# Shaping a minibinder for the chi subunit of DNA polymerase III

The target is the chi subunit of DNA polymerase III from Pseudomonadota, part of the bacterial replication machinery. The site combines an arginine-rich helical surface with neighbouring strands.

Target sequence: MTEVAFHTGVADPLDYACRLLRKAWRQGARAVVTGAPEQLARLDVQLWTFDPGEFIPHARLRVGQQPAPELLRTPIWLADAGAAAPAAPVLVNLGPDGPDDIQRYERVIEIVGPDDEPRRAARQRWRQYEAAGHQVVHHAKA

Starting 80-residue minibinder: NRRRRENRRRLERLARRLERRRAESGGKPVVTDDDLQDLGELLVDIRAAGDEDAEEALEELAEQAGVKKSEVEFSAALEQ

A model of the two together, with the target as the first chain:
């Protein structure tokens, strides 16, 4: 069903997300990224500047917006909570909240930053996902 | 070893706290987020001190409190 993977020990969540999204895009995967609006705004900028030799195609979607038809093939969507992003097999969640319906995704990747609040929220989401019967695994960053 | 003694005192305090809460709830295990964090921090510190007996005691405490080993390991990973 849906596999949930928590990535912990991440000192810089946005840089980590950039590297993860670049890898996913190179492999031809589609992804939706969720998180706080401020984090998504920073990620949007960082994806433009992160790798000077490679543009990582992405689009931002806010609540109330419809994806432009010419952008529907865009592989990576940065979606505010409640926005109707195009379907994708992978969700990357920056937190602190989780998605309402993770059954829509094949994989959920939770990126957990180093501060107390993100860690606390991650423990709560882990318990929630396990209680709902999802397969939950964790990957510690080396 | 001073670290091992300190870790064991922390484990005893946590055990008393969990038992007290269990008694107050009519025997039902009650584990808060603070308890999960403390279990994780303790596991990291106990392993760093190489105290295998304390690690076993922590695992037994978590089991008695209804906390899965995977939850304790995840909480420990968050503290590393």
């Amino acid at each position: 069903m849906t596999e949930v993977a928590f990535h912990t020990g991440v000192a810089d969540p946005l840089d980590y997300a950039c590297r993860l999204l670049r890898k996913a895009w190179r492999q031809g995967a589609r992804a939706v990224v969720t998180g706080a609006p401020e984090q998504l705004a920073r990620l949007d900028v960082q994806l433009w500047t992160f790798d000077p030799g490679e543009f990582i195609p992405h689009a931002r979607l806010r609540v109330g917006q419809q994806p432009a038809p010419e952008l529907l093939r865009t592989p990576i969507w940065l979606a505010d909570a409640g926005a109707a992003a195009p379907a994708a097999p992978v969700l990357v969640n920056l937190g602190p909240d989780g998605p309402d319906d993770i059954q829509r995704y094949e994989r959920v990747i939770e990126i957990v930053g180093p501060d107390d609040e993100p860690r606390r929220a991650a423990r709560q989401r882990w318990r929630q996902y396990e209680a709902a019967g999802h397969q939950v695994v964790h990957h510690a960053k080396a | 070893n001073r670290r091992r003694r300190e870790n064991r005192r922390r484990l005893e305090r946590l055990a008393r706290r969990l038992e007290r809460r269990r008694a107050e709830s009519g025997g039902k295990p009650v584990v808060t987020d603070d308890d999960l964090q403390d279990l994780g921090e303790l596991l990291v510190d106990i392993r760093a001190a190489g105290d295998e007996d304390a690690e076993e005691a922590l695992e037994e405490l978590a089991e008695q409190a209804g906390v899965k080993k995977s939850e304790v390991e995840f909480s420990a990973a968050l503290e590393q």

All structures and binding outcomes here are computed predictions, with no measurements behind them. Each round mutates the binder's parent sequence, the best design so far, which changes only when a variant improves on it.

## Round 1: E71R/L78A

Q: True or false: E71R/L78A is predicted to outperform the parent sequence.

A: False, it is predicted to underperform, with no reliable placement on chi. In the parent's helix 4, Glu71 forms a salt bridge with chi's Arg127, and Leu78 packs against chi's Thr8, Arg119 and Arg123. Either charge reversal or lost bulk could be responsible.

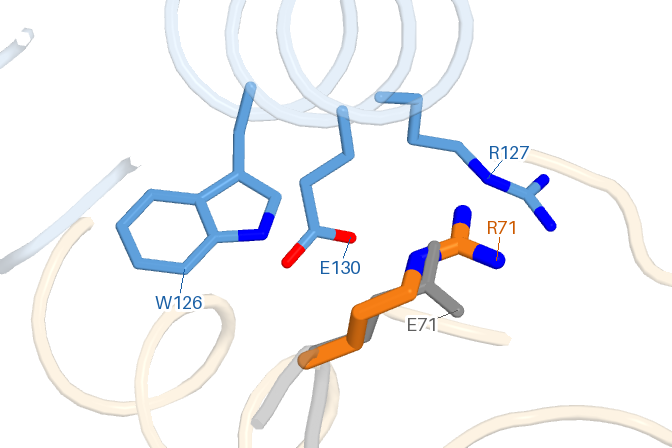
E71R overlaid on the parent's pose near chi's Trp126, Arg127 and Glu130, with the old side chain gray, the new orange and target residues blue. Only one of the repeated predictions is pictured each time, with dashes for its possible hydrogen bonds; some don't hold up in repeat predictions, and the text doesn't count them.

## Round 2: S70T

Q: Is S70T predicted to be affinity-enhancing, affinity-reducing or neutral?

A: Neutral, so the parent stays. Ser70, in helix 4, hydrogen-bonds to chi's Glu130, while threonine only grazes Glu130 and Trp126. That bond seems to contribute little.

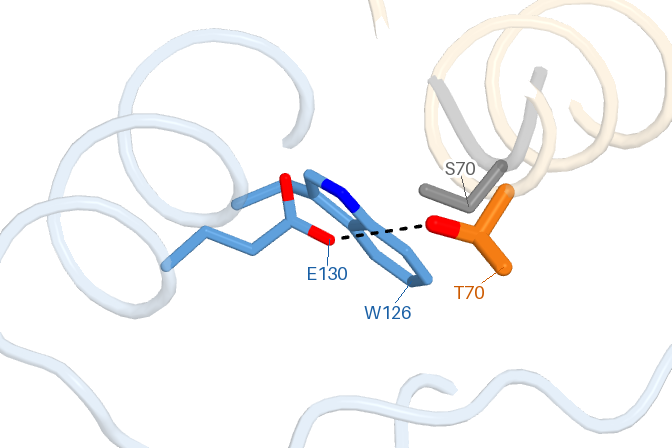
S70T beside chi's Trp126 and Glu130.

## Round 3: E71F/F74L

Q: Might E71F/F74L be expected to bind more poorly?

A: Yes, poorer binding is expected, and the pose is uncertain. The parent's Phe74, in helix 4, nestles among chi's Phe6, Thr8, Ala122, Arg123, Trp126 and His138. Leucine may underfill this pocket, but Glu71's charge goes too, so the effects cannot be separated.

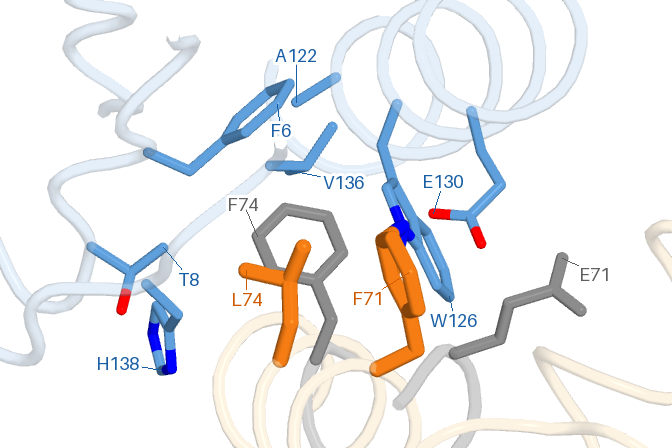
E71F/F74L with chi's Phe6, Trp126, Glu130 and His138.

## Round 4: K68H/F74W

Q: Is predicted binding preserved in K68H/F74W?

A: No, it is predicted to fall, and no convincing complex emerges. The binder's loop residue Lys68 only brushes chi's Glu130, whereas Phe74 is closely surrounded. Tryptophan may be too bulky there, though neither mutation is tested alone.

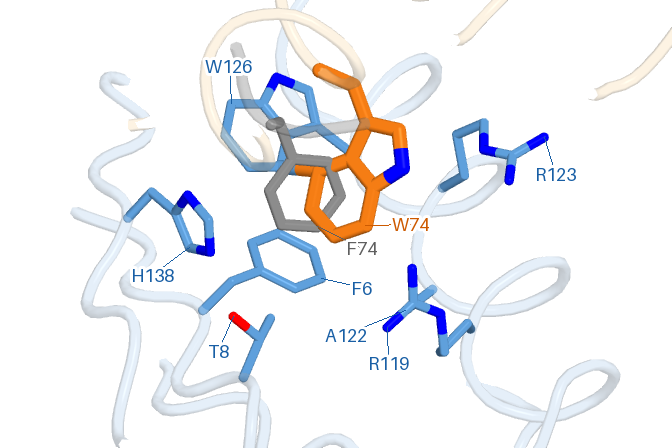
F74W among chi's Phe6, Thr8, Trp126 and His138.

## Round 5: Q37R

Q: True or false: Q37R is predicted to outperform the parent.

A: True, by a wide predicted margin, and it joins the parent sequence. Gln37, in helix 2, both packs against and hydrogen-bonds to chi's Arg123. Arginine keeps only the packing, and the binder's Ala77 loses contact with chi's His138. These contacts do not explain the gain.

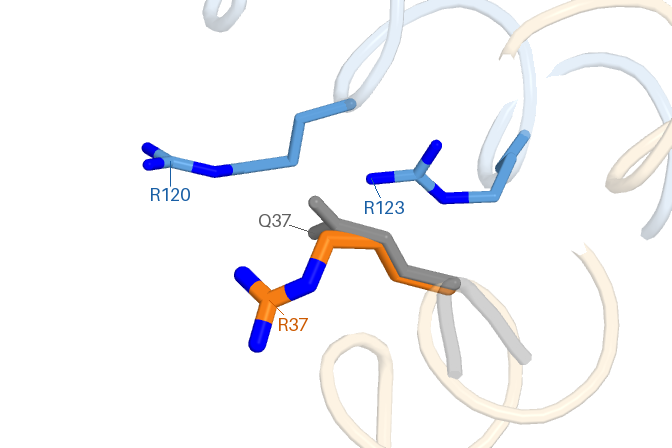
Q37R near chi's Arg120 and Arg123.

## Round 6: S75L

Q: How should the predicted effect of S75L on affinity be classified?

A: Strongly enhancing, and it is carried forward. Ser75, in helix 4, hardly reaches chi's Arg123, but leucine rests against it, plausibly using the nonpolar stretch of arginine's side chain. Elsewhere, the binder's Asp33 gains a hydrogen bond to chi's Gln124, its Glu71 now packs against Arg127, and its Ser70 loses the bond to Glu130.

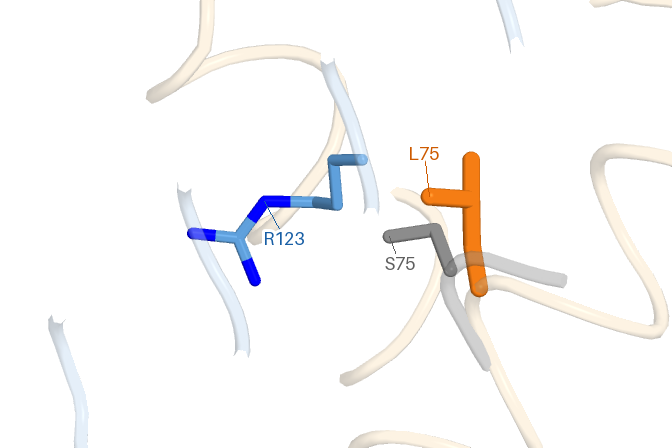
S75L beside chi's Arg123.

## Round 7: E71N/E73Q

Q: Might E71N/E73Q be expected to bind more poorly?

A: Yes, far poorer binding is expected, without a dependable pose. Both mutations remove negative charge from helix 4. The parent's Glu71 lies against chi's Trp126 and pairs with Arg127, while Glu73 just skims chi's His138. Losing Glu71 is the likelier cause, though this pair cannot establish that.

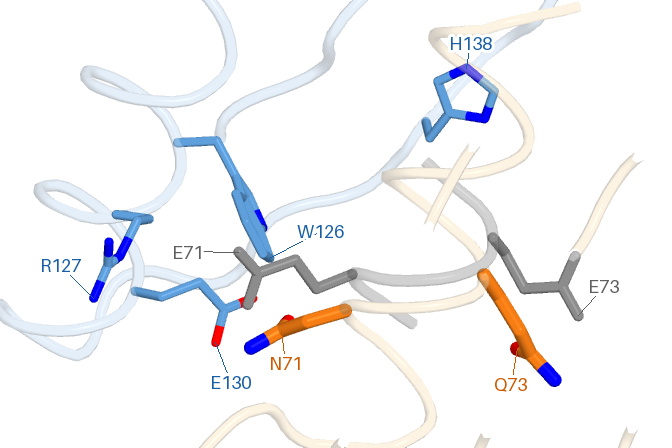
E71N/E73Q near chi's Trp126, Arg127, Glu130 and His138.

## Round 8: F74L

Q: Is predicted binding preserved with F74L alone?

A: No, predicted binding drops sharply, and the binder has no clear placement. Phe74 touches chi's Phe6, Thr8, Ala122, Trp126 and His138. The smaller leucine probably cannot match a flat ring's fit among these aromatic neighbours.

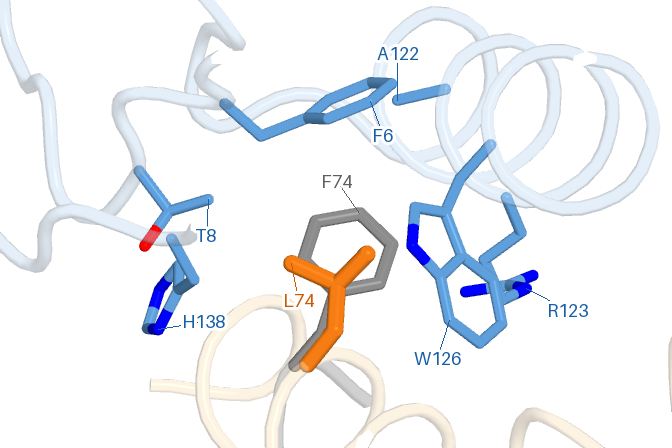
F74L among chi's Phe6, Ala122, Trp126 and His138.

## Round 9: D53E

Q: True or false: D53E is predicted to outperform the parent.

A: False, the two are predicted to roughly tie, and the parent stays. Position 53, in helix 3, makes no lasting contact with chi as either aspartate or glutamate.

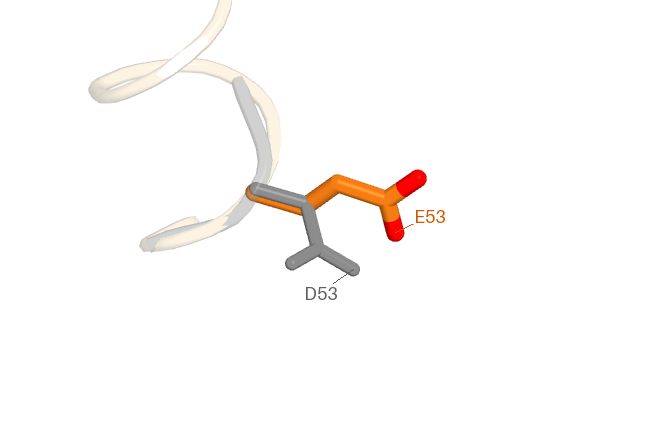
D53E, with no target residue close enough to draw.

## Round 10: D53E/S70K

Q: Is D53E/S70K predicted to enhance affinity, reduce it or leave it alone?

A: It is predicted to enhance it, and both mutations join the parent. Glu53 still stays clear of chi and was neutral alone, which points to S70K. Where serine only grazed chi's Trp126 and Glu130, lysine lies against Trp126 and hydrogen-bonds to the backbone of chi's Val136. Its reach probably supplies what serine and threonine lack.

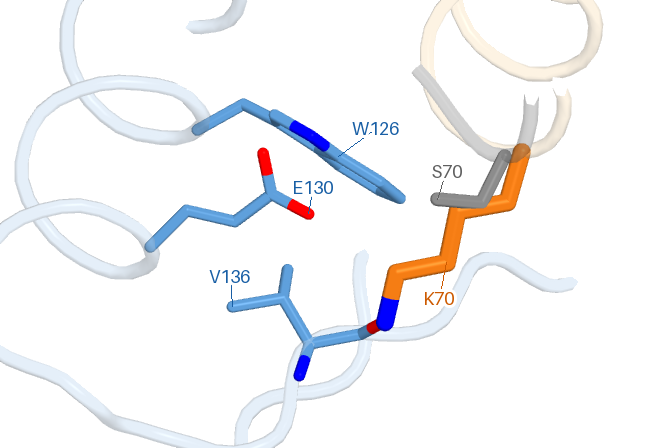
S70K with chi's Trp126, Glu130 and Val136.

## Round 11: E79L

Q: Might E79L be expected to bind more poorly?

A: Yes, much poorer binding is expected, and the pose becomes unreliable. Glu79, in helix 4, forms salt bridges with chi's Arg119 and Arg123. Leucine can make neither, so charge pairing appears important here.

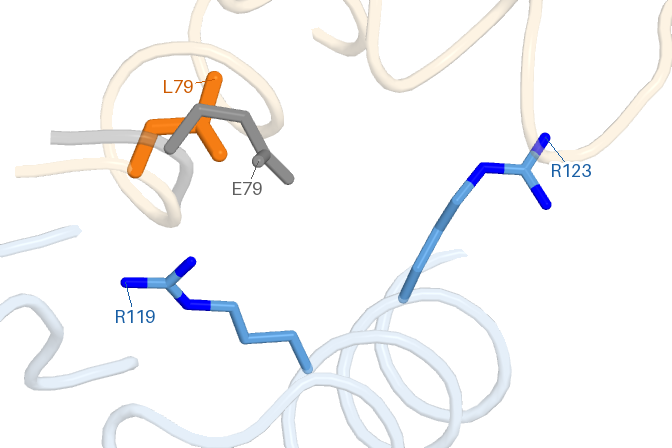
E79L near chi's Arg119 and Arg123.

## Round 12: D33K

Q: Does D33K preserve predicted binding?

A: No, a large loss is predicted, with no trustworthy complex. Asp33, in helix 2, pairs with chi's Arg123 and hydrogen-bonds to Gln124. Lysine gives up the salt bridge and probably adds repulsion from the nearby arginines.

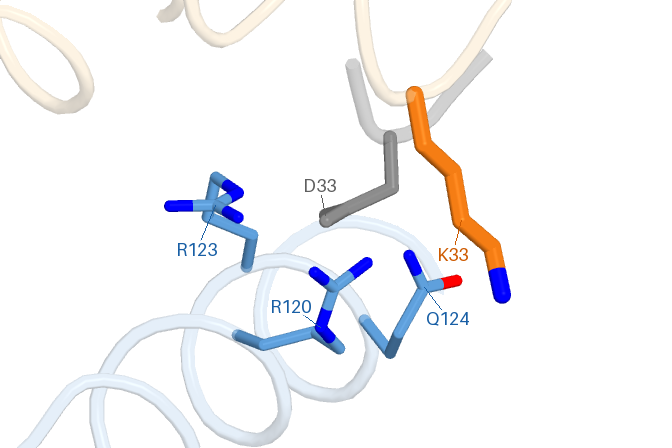
D33K near chi's Arg120, Arg123 and Gln124.

## Round 13: E71F

Q: True or false: E71F alone is predicted to outperform the parent.

A: False, it is predicted to fall far short, with no settled pose. A ring might pack against chi's Trp126 as Glu71 does, but cannot form the salt bridge with Arg127. That pairing seems to outweigh glutamate's closeness to chi's like-charged Glu130.

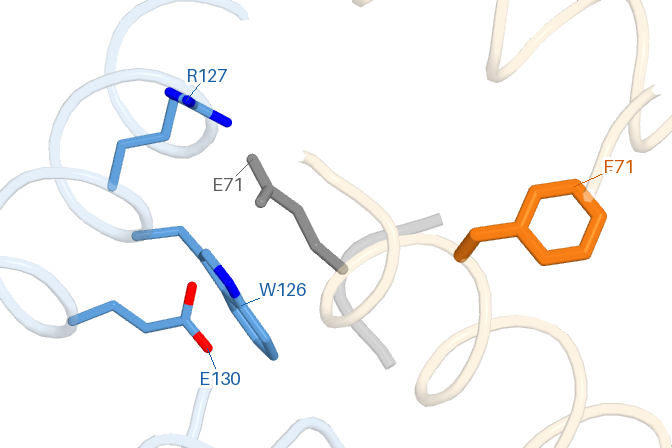
E71F overlaid on the parent's pose near chi's Trp126, Arg127 and Glu130.

## Round 14: L78F

Q: Where does L78F fall in predicted affinity: enhancing, reducing or neutral?

A: Strongly reducing, and the placement is uncertain. Leu78 fits against chi's Thr8, Val112, Arg119 and Arg123, with a backbone hydrogen bond to Arg119. Phenylalanine is also hydrophobic, so its size or shape is the probable obstacle.

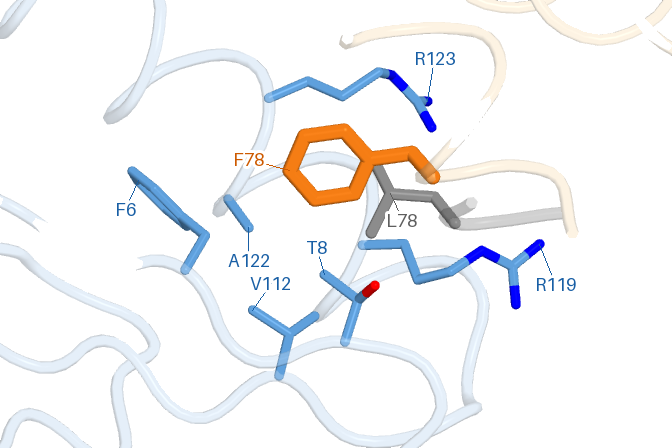
L78F among chi's Thr8, Val112, Arg119 and Arg123.

## Round 15: E71N

Q: Might E71N alone be expected to bind more poorly?

A: Yes, far poorer binding is expected. Asparagine hydrogen-bonds to chi's Glu130 but gives up the Arg127 salt bridge and the packing against Trp126 and Arg127. The binder's Phe74 also loses contact with chi's Thr8. Relieving the like-charge contact apparently cannot compensate.

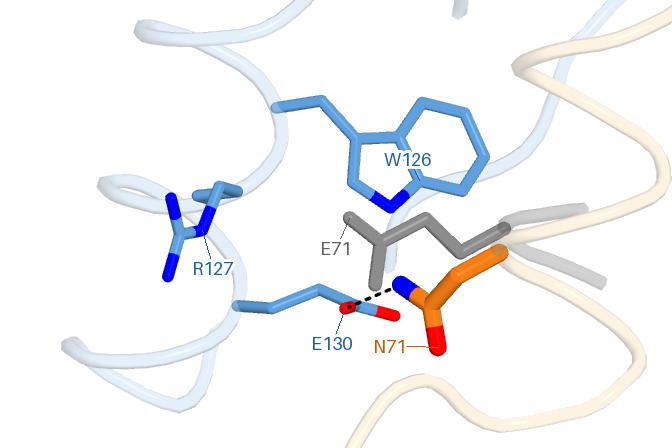
E71N beside chi's Trp126, Arg127 and Glu130.

## Round 16: R37N

Q: Is predicted binding preserved in R37N?

A: No, it is predicted to fall steeply, leaving the pose in doubt. Arg37 lies against chi's Arg123, which the shorter asparagine may not reach. Since arginine also beat glutamine, length may matter here.

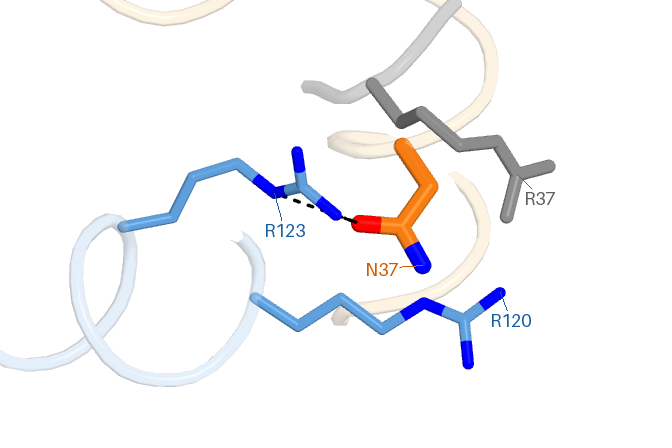
R37N near chi's Arg120 and Arg123.

## Round 17: D33Y

Q: True or false: D33Y is predicted to outperform the parent.

A: False, it is predicted to do far worse. Tyrosine packs against chi's Gln124, but aspartate's hydrogen bond there and its Arg123 salt bridge disappear. The binder's Leu78 also slips off chi's Thr8. Together with D33K, this suggests the negative charge matters.

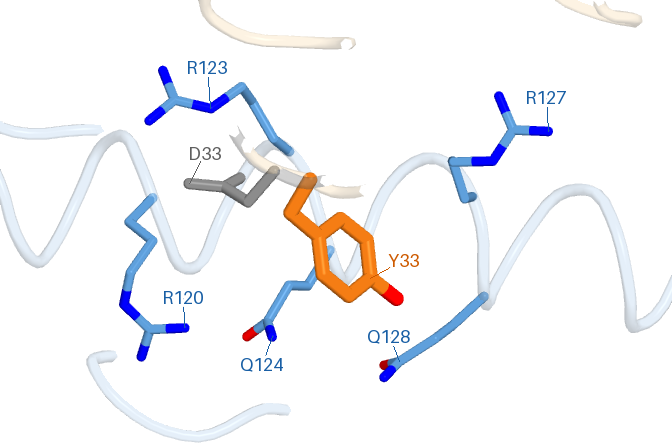
D33Y near chi's Arg120, Arg123, Gln124 and Arg127.

## Round 18: V31D/F74T

Q: Is V31D/F74T predicted to be affinity-enhancing, affinity-reducing or neutral?

A: Strongly reducing, with no credible predicted complex. The binder's loop residue Val31 only glances off chi's Arg127, while Phe74 fills the aromatic pocket. Small, polar threonine is the likelier cause, given F74L, but V31D may contribute.

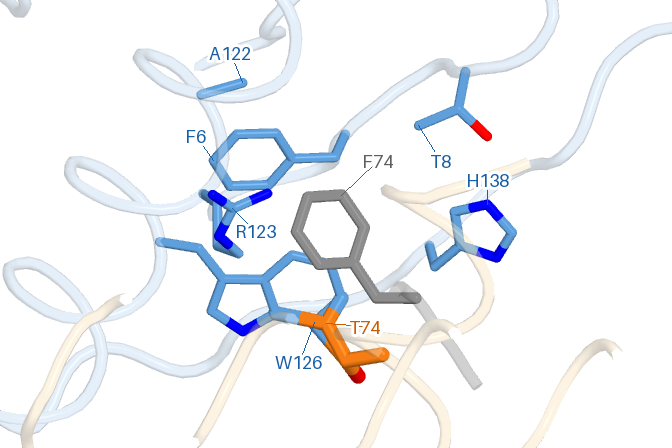
F74T among chi's Phe6, Thr8, Trp126 and His138.

## What chi wants from a binder

The best design comes from round 10 and carries Q37R/D53E/S70K/S75L. It is predicted to bind far better than the starting design, with a confidently modelled interface.

Final sequence: NRRRRENRRRLERLARRLERRRAESGGKPVVTDDDLRDLGELLVDIRAAGDEEAEEALEELAEQAGVKKKEVEFLAALEQ

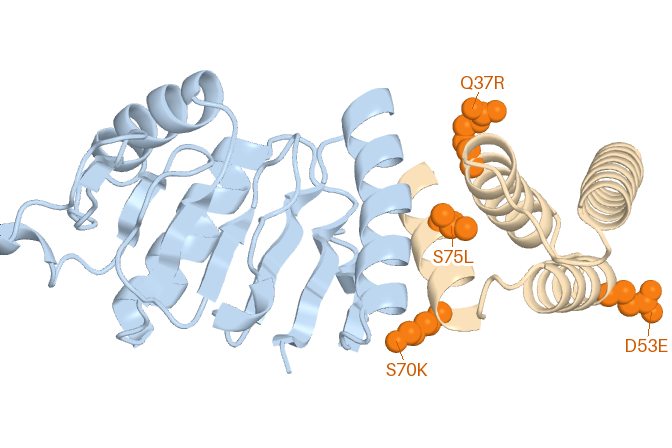
The final complex, with chi pale blue, the binder pale orange and side chains differing from the start as orange spheres.

The predictions favor acidic side chains facing chi's arginines: the binder's Asp33 for Arg123, Glu71 for Arg127, and Glu79 for Arg119 and Arg123. They also favor closely fitted hydrophobic groups, with the binder's Phe74 in the pocket lined by chi's Phe6, Trp126 and His138, and its Leu78 against Thr8 and Val112.

Around these, longer side chains fare well. The binder's Arg37 and Leu75 join its untested Leu36 against chi's Arg123, while its Lys70 reaches Trp126 and the Val136 backbone. Position 53 seems indifferent between aspartate and glutamate.

The predictions argue against neutralizing or reversing the three acidic contacts, shortening residue 37, or changing the size of residues 74 and 78.